Interviewer: The starting design is a nanobody against a BolA family transcriptional regulator from Betaproteobacteria.

The target sequence is: MPVVDLIRERLQTLDPLVLEIGDESHLHKGHAGNTGGGHYAVLVVSRHFEGASRLNRQKTVKSLLKDLFSDGIIHALGIRAAAPDEYFHTAD

The starting nanobody is: QLQLVESGGGLVQAGGSMRLSCAASGSIIGALMGWHRQAPGKQRELVAAIFDDRTLYDDSVKGRFTISRDNTKNTVYLQMNSLKVEDTAVYYCARRDKSENFRLYWGQGTQVTVSS

Structure prediction before any mutation:
Amino acid sequence: MPVVDLIRERLQTLDPLVLEIGDESHLHKGHAGNTGGGHYAVLVVSRHFEGASRLNRQKTVKSLLKDLFSDGIIHALGIRAAAPDEYFHTAD
Amino acid sequence: QLQLVESGGGLVQAGGSMRLSCAASGSIIGALMGWHRQAPGKQRELVAAIFDDRTLYDDSVKGRFTISRDNTKNTVYLQMNSLKVEDTAVYYCARRDKSENFRLYWGQGTQVTVSS
Repeated sequence: MPVVDLIRERLQTLDPLVLEIGDESHLHKGHAGNTGGGHYAVLVVSRHFEGASRLNRQKTVKSLLKDLFSDGIIHALGIRAAAPDEYFHTAD
Repeated sequence: QLQLVESGGGLVQAGGSMRLSCAASGSIIGALMGWHRQAPGKQRELVAAIFDDRTLYDDSVKGRFTISRDNTKNTVYLQMNSLKVEDTAVYYCARRDKSENFRLYWGQGTQVTVSS
């Protein structure tokens, strides 16, 4: 199963309205000795983030992916987490 | 220049049904589409949203309203059943692209009035 599909599967518990996942590993392959886990970016829009701090949103997403981090599958993860109403009102 | 045109609003008795339409001037594929409403003296609030096959509803309308879309007609619908007086508001169609710019577009709104 592709890593993107594993990430998508784990994040379904947030019942996301929007879930976009990118594999950014090709952007970081220039580092010597960096042959471990991949670099990913997620955009997740979910009611679970209503009222949550930026830090708590990061913790929530990372906890759902904990096995992928501990197994070395994910090396780095960029997280954009938003509640639905704020996502409609966020400027570029 | 993208435009959103709402239609279908009007006067309806409590308990009745009404269907709103939002016609977009371009493709809605890959966009987050939504319906918001603003009652007199209140802030605009999200009622329902749709992205791909996923939908979200405000708790006050869950089970009564259904958002849907027709990608071939670039149109989003809000089917409103079991209408209540508190559903009275101006209903706005909204679009947010997932592209880098994430531009936010609003329609002019359509009045829905539910009489007891």

How does it sit?

Designer: Every structure and binding change here is computed, and none is confirmed by measurement. Numbering runs sequentially along each chain, without an antibody scheme.

The binder's L32, H36, L46, A49, A94, R96 and L104 surround the target's F88. Its CDR2 loop lies against target P16, L17 and V18, while binder D59 and K98 form salt bridges with target R47 and E20, respectively.

Interviewer: Take N to I at position 101, in CDR3, where the asparagine grazes target D92. Would you expect that to loosen the hold?

Designer: Yes, the predicted hold loosens. No reliable pose emerges, so the contacts cannot explain why.

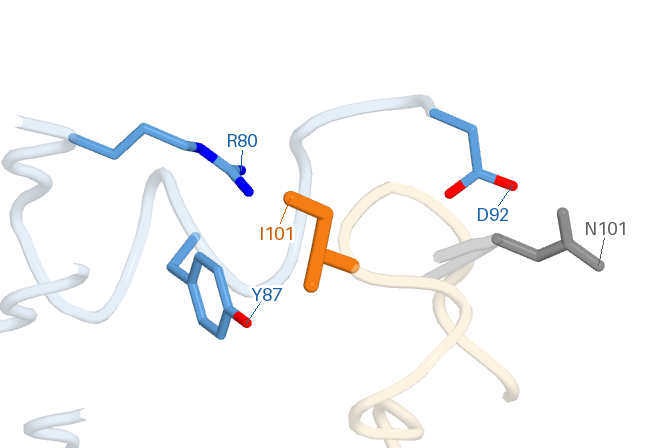
N to I at position 101, overlaid on the earlier pose, with the old side chain gray, the new one orange, and target R80, Y87 and D92 blue. In every panel, a dashed line is a polar contact in that particular model; the text goes by what most predictions agree on, which may be fewer bonds.

Interviewer: In CDR1, L32 rests against target L17, Y87 and F88. Is binding diminished by L to Y at position 32?

Designer: Yes, predicted binding is diminished, and the binder's placement is uncertain. Tyrosine may be too bulky for the space leucine fills.

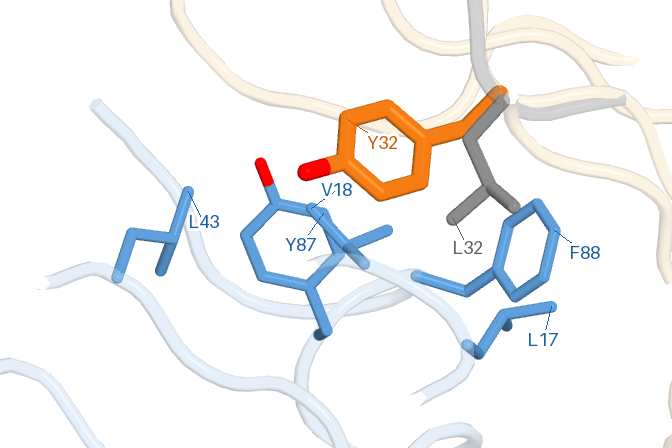
L to Y at position 32, overlaid on the earlier pose near target L17, Y87 and F88.

Interviewer: G34, also in CDR1, just brushes target F88. With G to V at position 34, does the design bind more tightly or more loosely than the start?

Designer: More loosely, by prediction, with no dependable pose. Glycine has no side chain, so valine may take room needed around the target's ring.

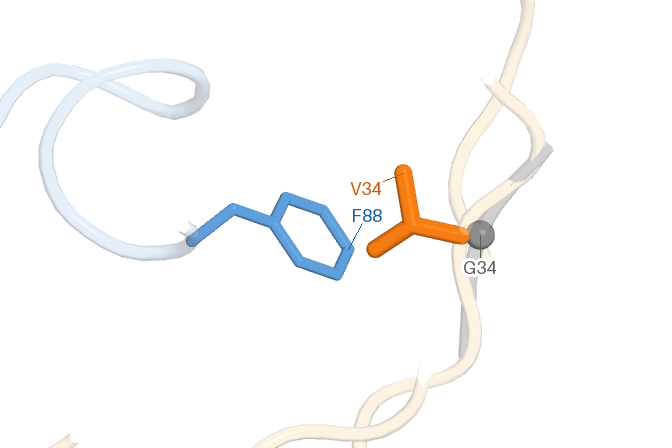
G to V at position 34, overlaid on the earlier pose beside target F88.

Interviewer: What's the verdict on K to V at position 98, replacing the CDR3 lysine that pairs with target E20?

Designer: Favorable: much stronger predicted binding, making this the best design so far, and V98 carries forward. Valine gives up the salt bridge and packs against target Y87. A compact nonpolar contact may be worth more here than a charge pair, which must compete with water and restrain a flexible side chain.

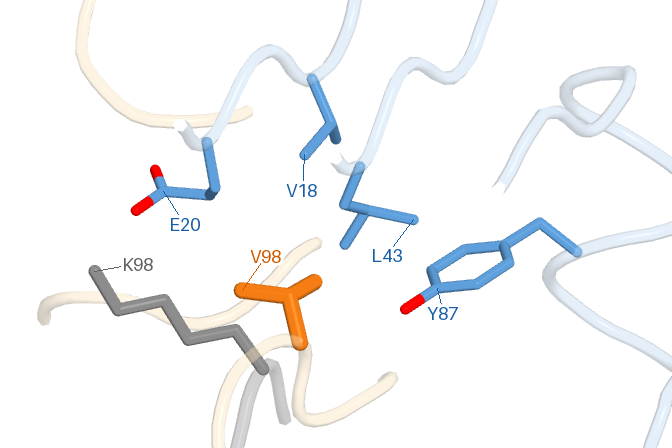
K to V at position 98, with target V18, E20, L43 and Y87.

Interviewer: In that design, CDR2's R54 forms a salt bridge with target D15, touches P16 and hydrogen-bonds to its backbone. Would R to K at position 54 loosen the hold?

Designer: No, the computed hold is about the same, and R54 stays. Lysine keeps the bridge to target D15 and leans on L17, which may offset losing the P16 contacts.

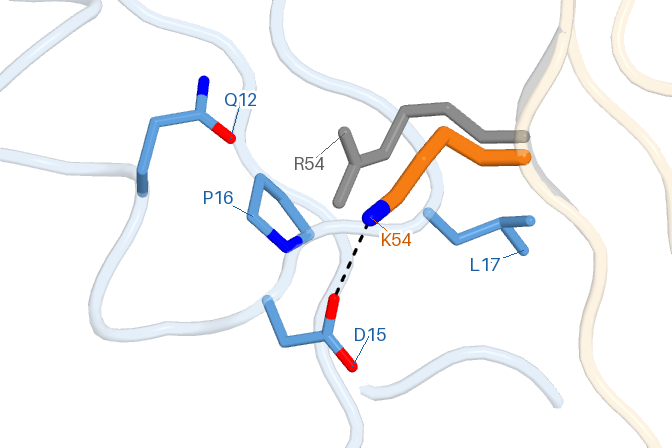
R to K at position 54, with target Q12, D15, P16 and L17.

Interviewer: Y57 in CDR2 has only a glancing contact with target R47. Does Y to D at position 57 diminish binding?

Designer: No, predicted binding is essentially unchanged, so Y57 remains. Aspartate also hardly reaches target R47, and an opposite charge nearby does not guarantee a salt bridge. Binder F51 gains contact with target L17, without evident benefit.

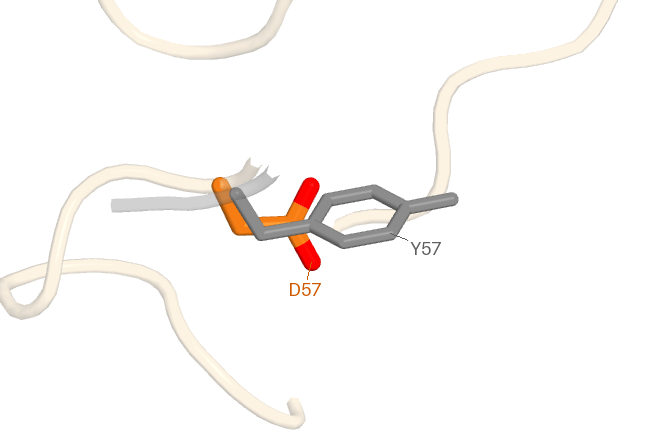
Y to D at position 57, with no target residue close enough to draw.

Interviewer: CDR3's R96 lies against target Y87 and F88 and hydrogen-bonds to the backbones of Y87 and T90. Is binding tighter or looser with R to F at position 96?

Designer: Far looser than the best design so far, the prediction says, and no pose is trustworthy. Phenylalanine's side chain cannot donate those hydrogen bonds, which probably contributes.

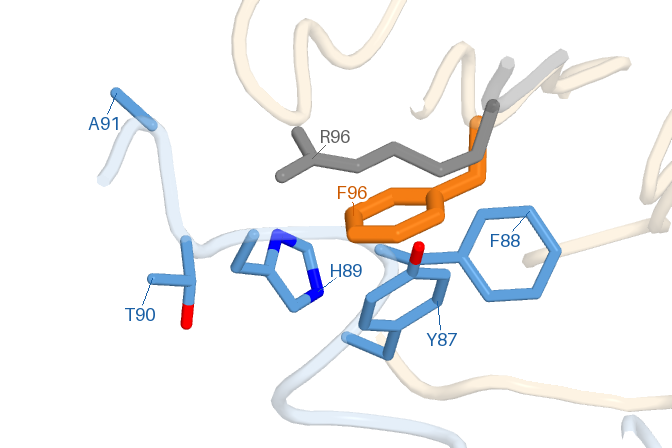
R to F at position 96, overlaid on the earlier pose near target Y87, F88 and T90.

Interviewer: What's the verdict on R to M at position 54, replacing the arginine that engages target D15 and P16?

Designer: Unfavorable: much weaker predicted binding, without a convincing pose. Methionine is long and flexible but neutral. Since lysine is tolerated, the missing positive charge is a likely cause.

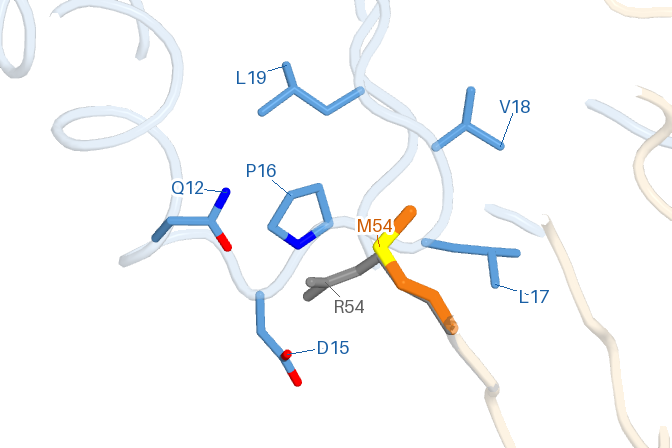
R to M at position 54, overlaid on the earlier pose near target D15, P16 and L17.

Interviewer: D97 in CDR3 scarcely meets target Y87. Would you expect D to L at position 97 to loosen the hold?

Designer: Yes, the modelled hold loosens greatly, and the placement is unreliable. So faint a contact doesn't explain that, though aspartate might help shape the loop.

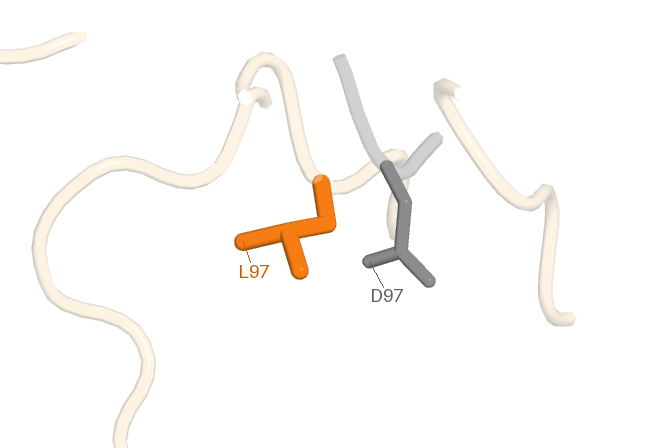
D to L at position 97, with no target residue close enough to draw.

Interviewer: Binder V98 sits against target Y87. Is binding diminished by V to R at position 98?

Designer: Yes, predicted binding falls, so V98 stays. Arginine packs against target E20 and forms a salt bridge with it. Elsewhere, binder F51 gains contact with target L17, binder R96 pairs with target D92, and binder D52 no longer sits near the like-charged E20, while binder F102 loses its packing on target R80. Both lysine and arginine bridge to E20 yet trail valine, suggesting that this spot prefers a small nonpolar group.

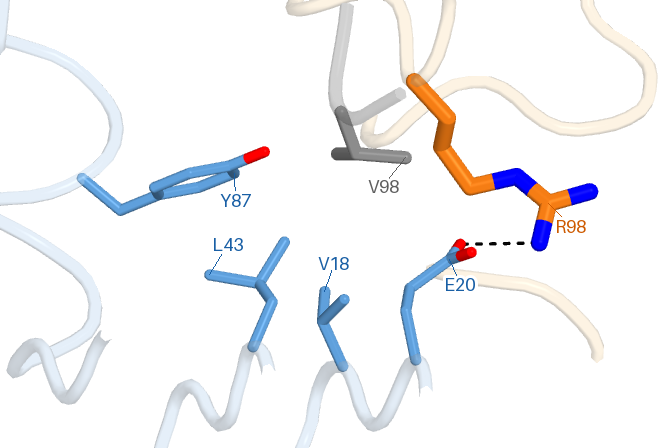
V to R at position 98, with target V18, E20, L43 and Y87.

Interviewer: R to I at position 54 replaces the binder's partner for target D15 and P16. Does that design bind more tightly or more loosely?

Designer: Much more loosely, as computed, with no settled pose. Like methionine, isoleucine cannot pair with the target's aspartate, which strengthens the case for a positive charge.

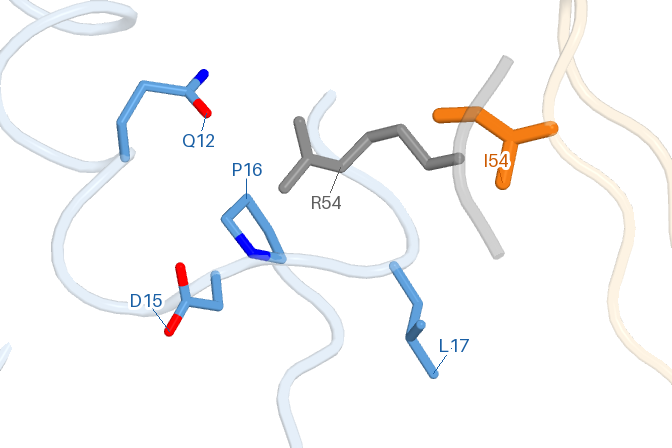
R to I at position 54, overlaid on the earlier pose near target D15, P16 and L17.

Interviewer: L56 in CDR2 nestles among target L17, R47 and P84. What's the verdict on L to F at position 56?

Designer: Favorable: stronger predicted binding, so F56 joins V98 in the best design so far. The ring touches the same residues, perhaps filling the space better. Backbone hydrogen bonds appear between binder L46 and target D85, and between binder Y57 and target R47. Binder R54 also meets target L17, and binder D52 is no longer close to target E20, so the gain may partly reflect a resettled interface.

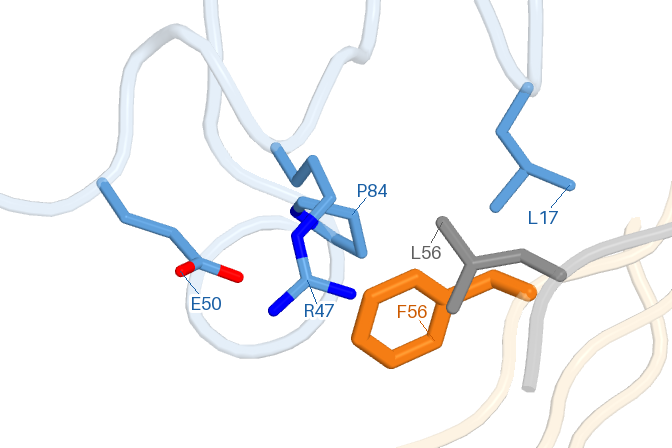
L to F at position 56, with target L17, R47, E50 and P84.

Interviewer: Binder R96 now contacts target Y87, F88 and A91 and hydrogen-bonds to the backbone of T90. Would R to H at position 96 loosen the hold?

Designer: Yes, it loosens in the prediction. Histidine still touches target Y87 and F88 but loses A91 and the hydrogen bond, although binder A49 gains contact with target L17. It probably lacks arginine's reach.

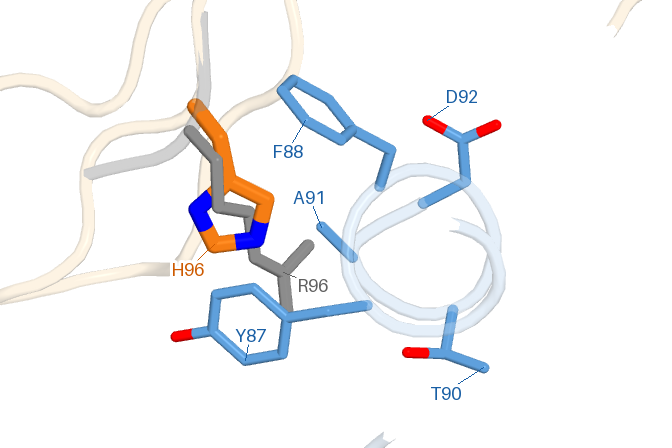
R to H at position 96, with target Y87, F88, T90 and A91.

Interviewer: F102 in CDR3 only skims target L43, R80, Y87 and A91. Is binding diminished by F to E at position 102?

Designer: No, predicted binding is enhanced, and E102 carries forward with F56 and V98. Glutamate forms a salt bridge with target R80 and a hydrogen bond to Y87. These polar partners seem better served by a carboxylate than by a loosely placed ring.

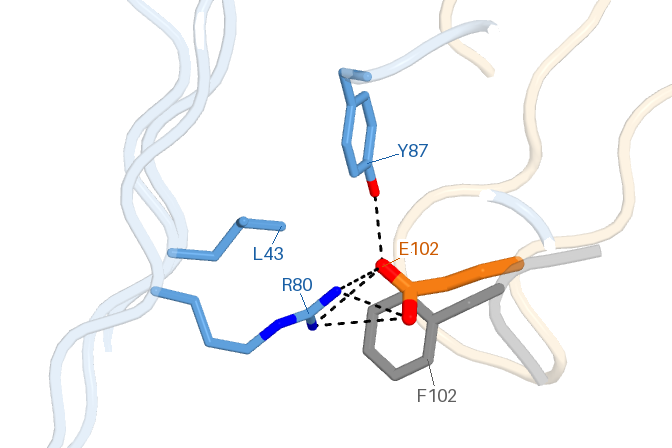
F to E at position 102, with target L43, R80 and Y87.

Interviewer: Here binder R96 hydrogen-bonds to target Y87's backbone and packs against Y87, F88 and A91, but lies near the target's positive R80. Is binding tighter or looser with R to Y at position 96?

Designer: Far looser, by prediction. Tyrosine keeps the packing partners and removes the like-charge pairing, but loses the hydrogen bond. Contacts from binder V98 to target E20 and from binder L104 to target A91 also go. Every ring tried here trails arginine, suggesting that reaching the backbone matters.

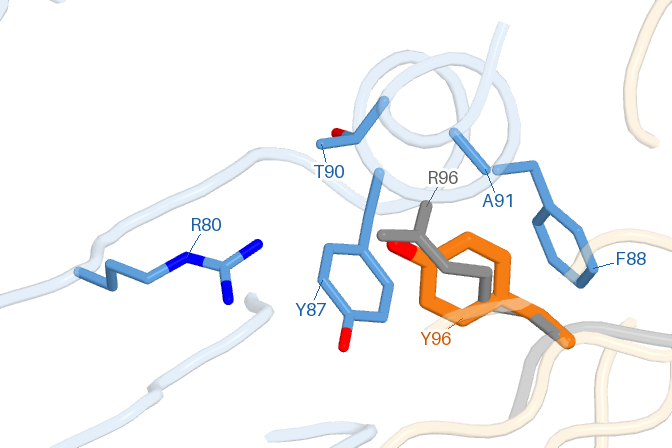
R to Y at position 96, with target R80, Y87, F88 and A91.

Interviewer: Binder G34 still only grazes target F88. What's the verdict on G to V at position 34 in the best design so far?

Designer: Unfavorable: much weaker computed binding. Valine does pack against target F88, but binder A94 loses that contact, and binder L46 loses its hydrogen bond to target D85. Binder K62 is no longer near the like-charged target R47, which evidently doesn't compensate. This mutation loses in both backgrounds, consistent with crowding around F88.

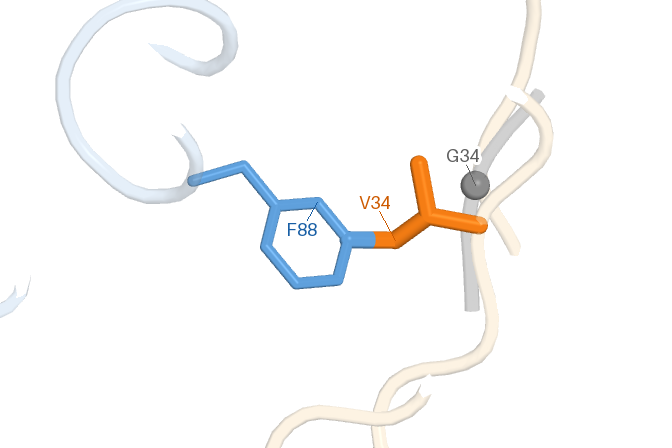
G to V at position 34, with target F88.

Interviewer: T55 in CDR2 makes marginal contact with target L17. Would T to F at position 55 loosen the hold?

Designer: No, the expected hold is about the same, and T55 stays. Phenylalanine hardly touches target L17 either, so its extra surface apparently goes unused.

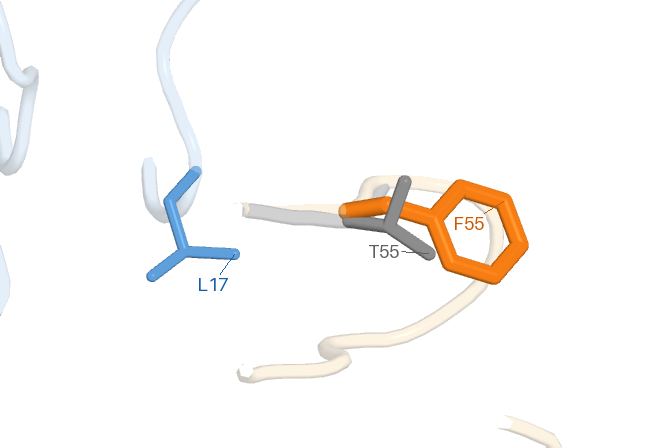
T to F at position 55, with target L17.

Interviewer: Which design is best overall?

Designer: The one combining L to F at position 56, K to V at position 98 and F to E at position 102. It is predicted to bind far better than the start, with a confidently modelled interface.

Its sequence is: QLQLVESGGGLVQAGGSMRLSCAASGSIIGALMGWHRQAPGKQRELVAAIFDDRTFYDDSVKGRFTISRDNTKNTVYLQMNSLKVEDTAVYYCARRDVSENERLYWGQGTQVTVSS

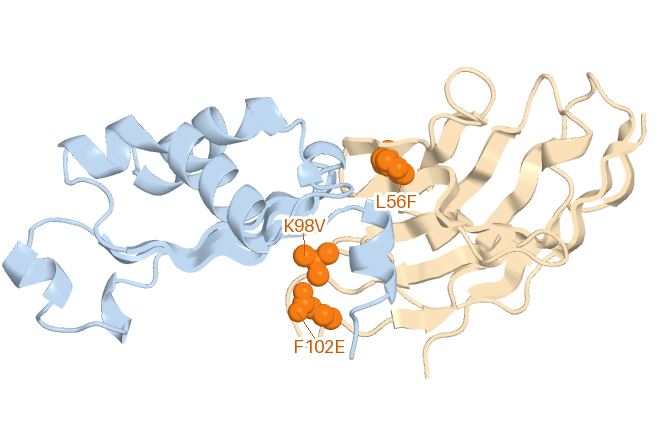
The final complex, with the target pale blue, the binder pale orange, and side chains that differ from the start as orange spheres.

Interviewer: What does this target want from a binder?

Designer: The predictions favor close, largely nonpolar packing around target L17, V18, Y87 and F88. On the binder, that means leucine rather than tyrosine at 32, glycine leaving room at 34, phenylalanine at 56 and a compact valine at 98. They also favor well-placed polar groups: a positive side chain at 54 near target D15 and P16, arginine at 96 reaching the target's backbone, and glutamate at 102 facing target R80 and Y87.

They disfavor extra bulk at binder positions 32 and 34, hydrophobic replacements at 54, rings at 96 and long positive side chains at 98. Light contact does not make a position free to change: the mutations at 55 and 57 are predicted to be neutral, but CDR3's D97 and N101 fare better than their nonpolar replacements.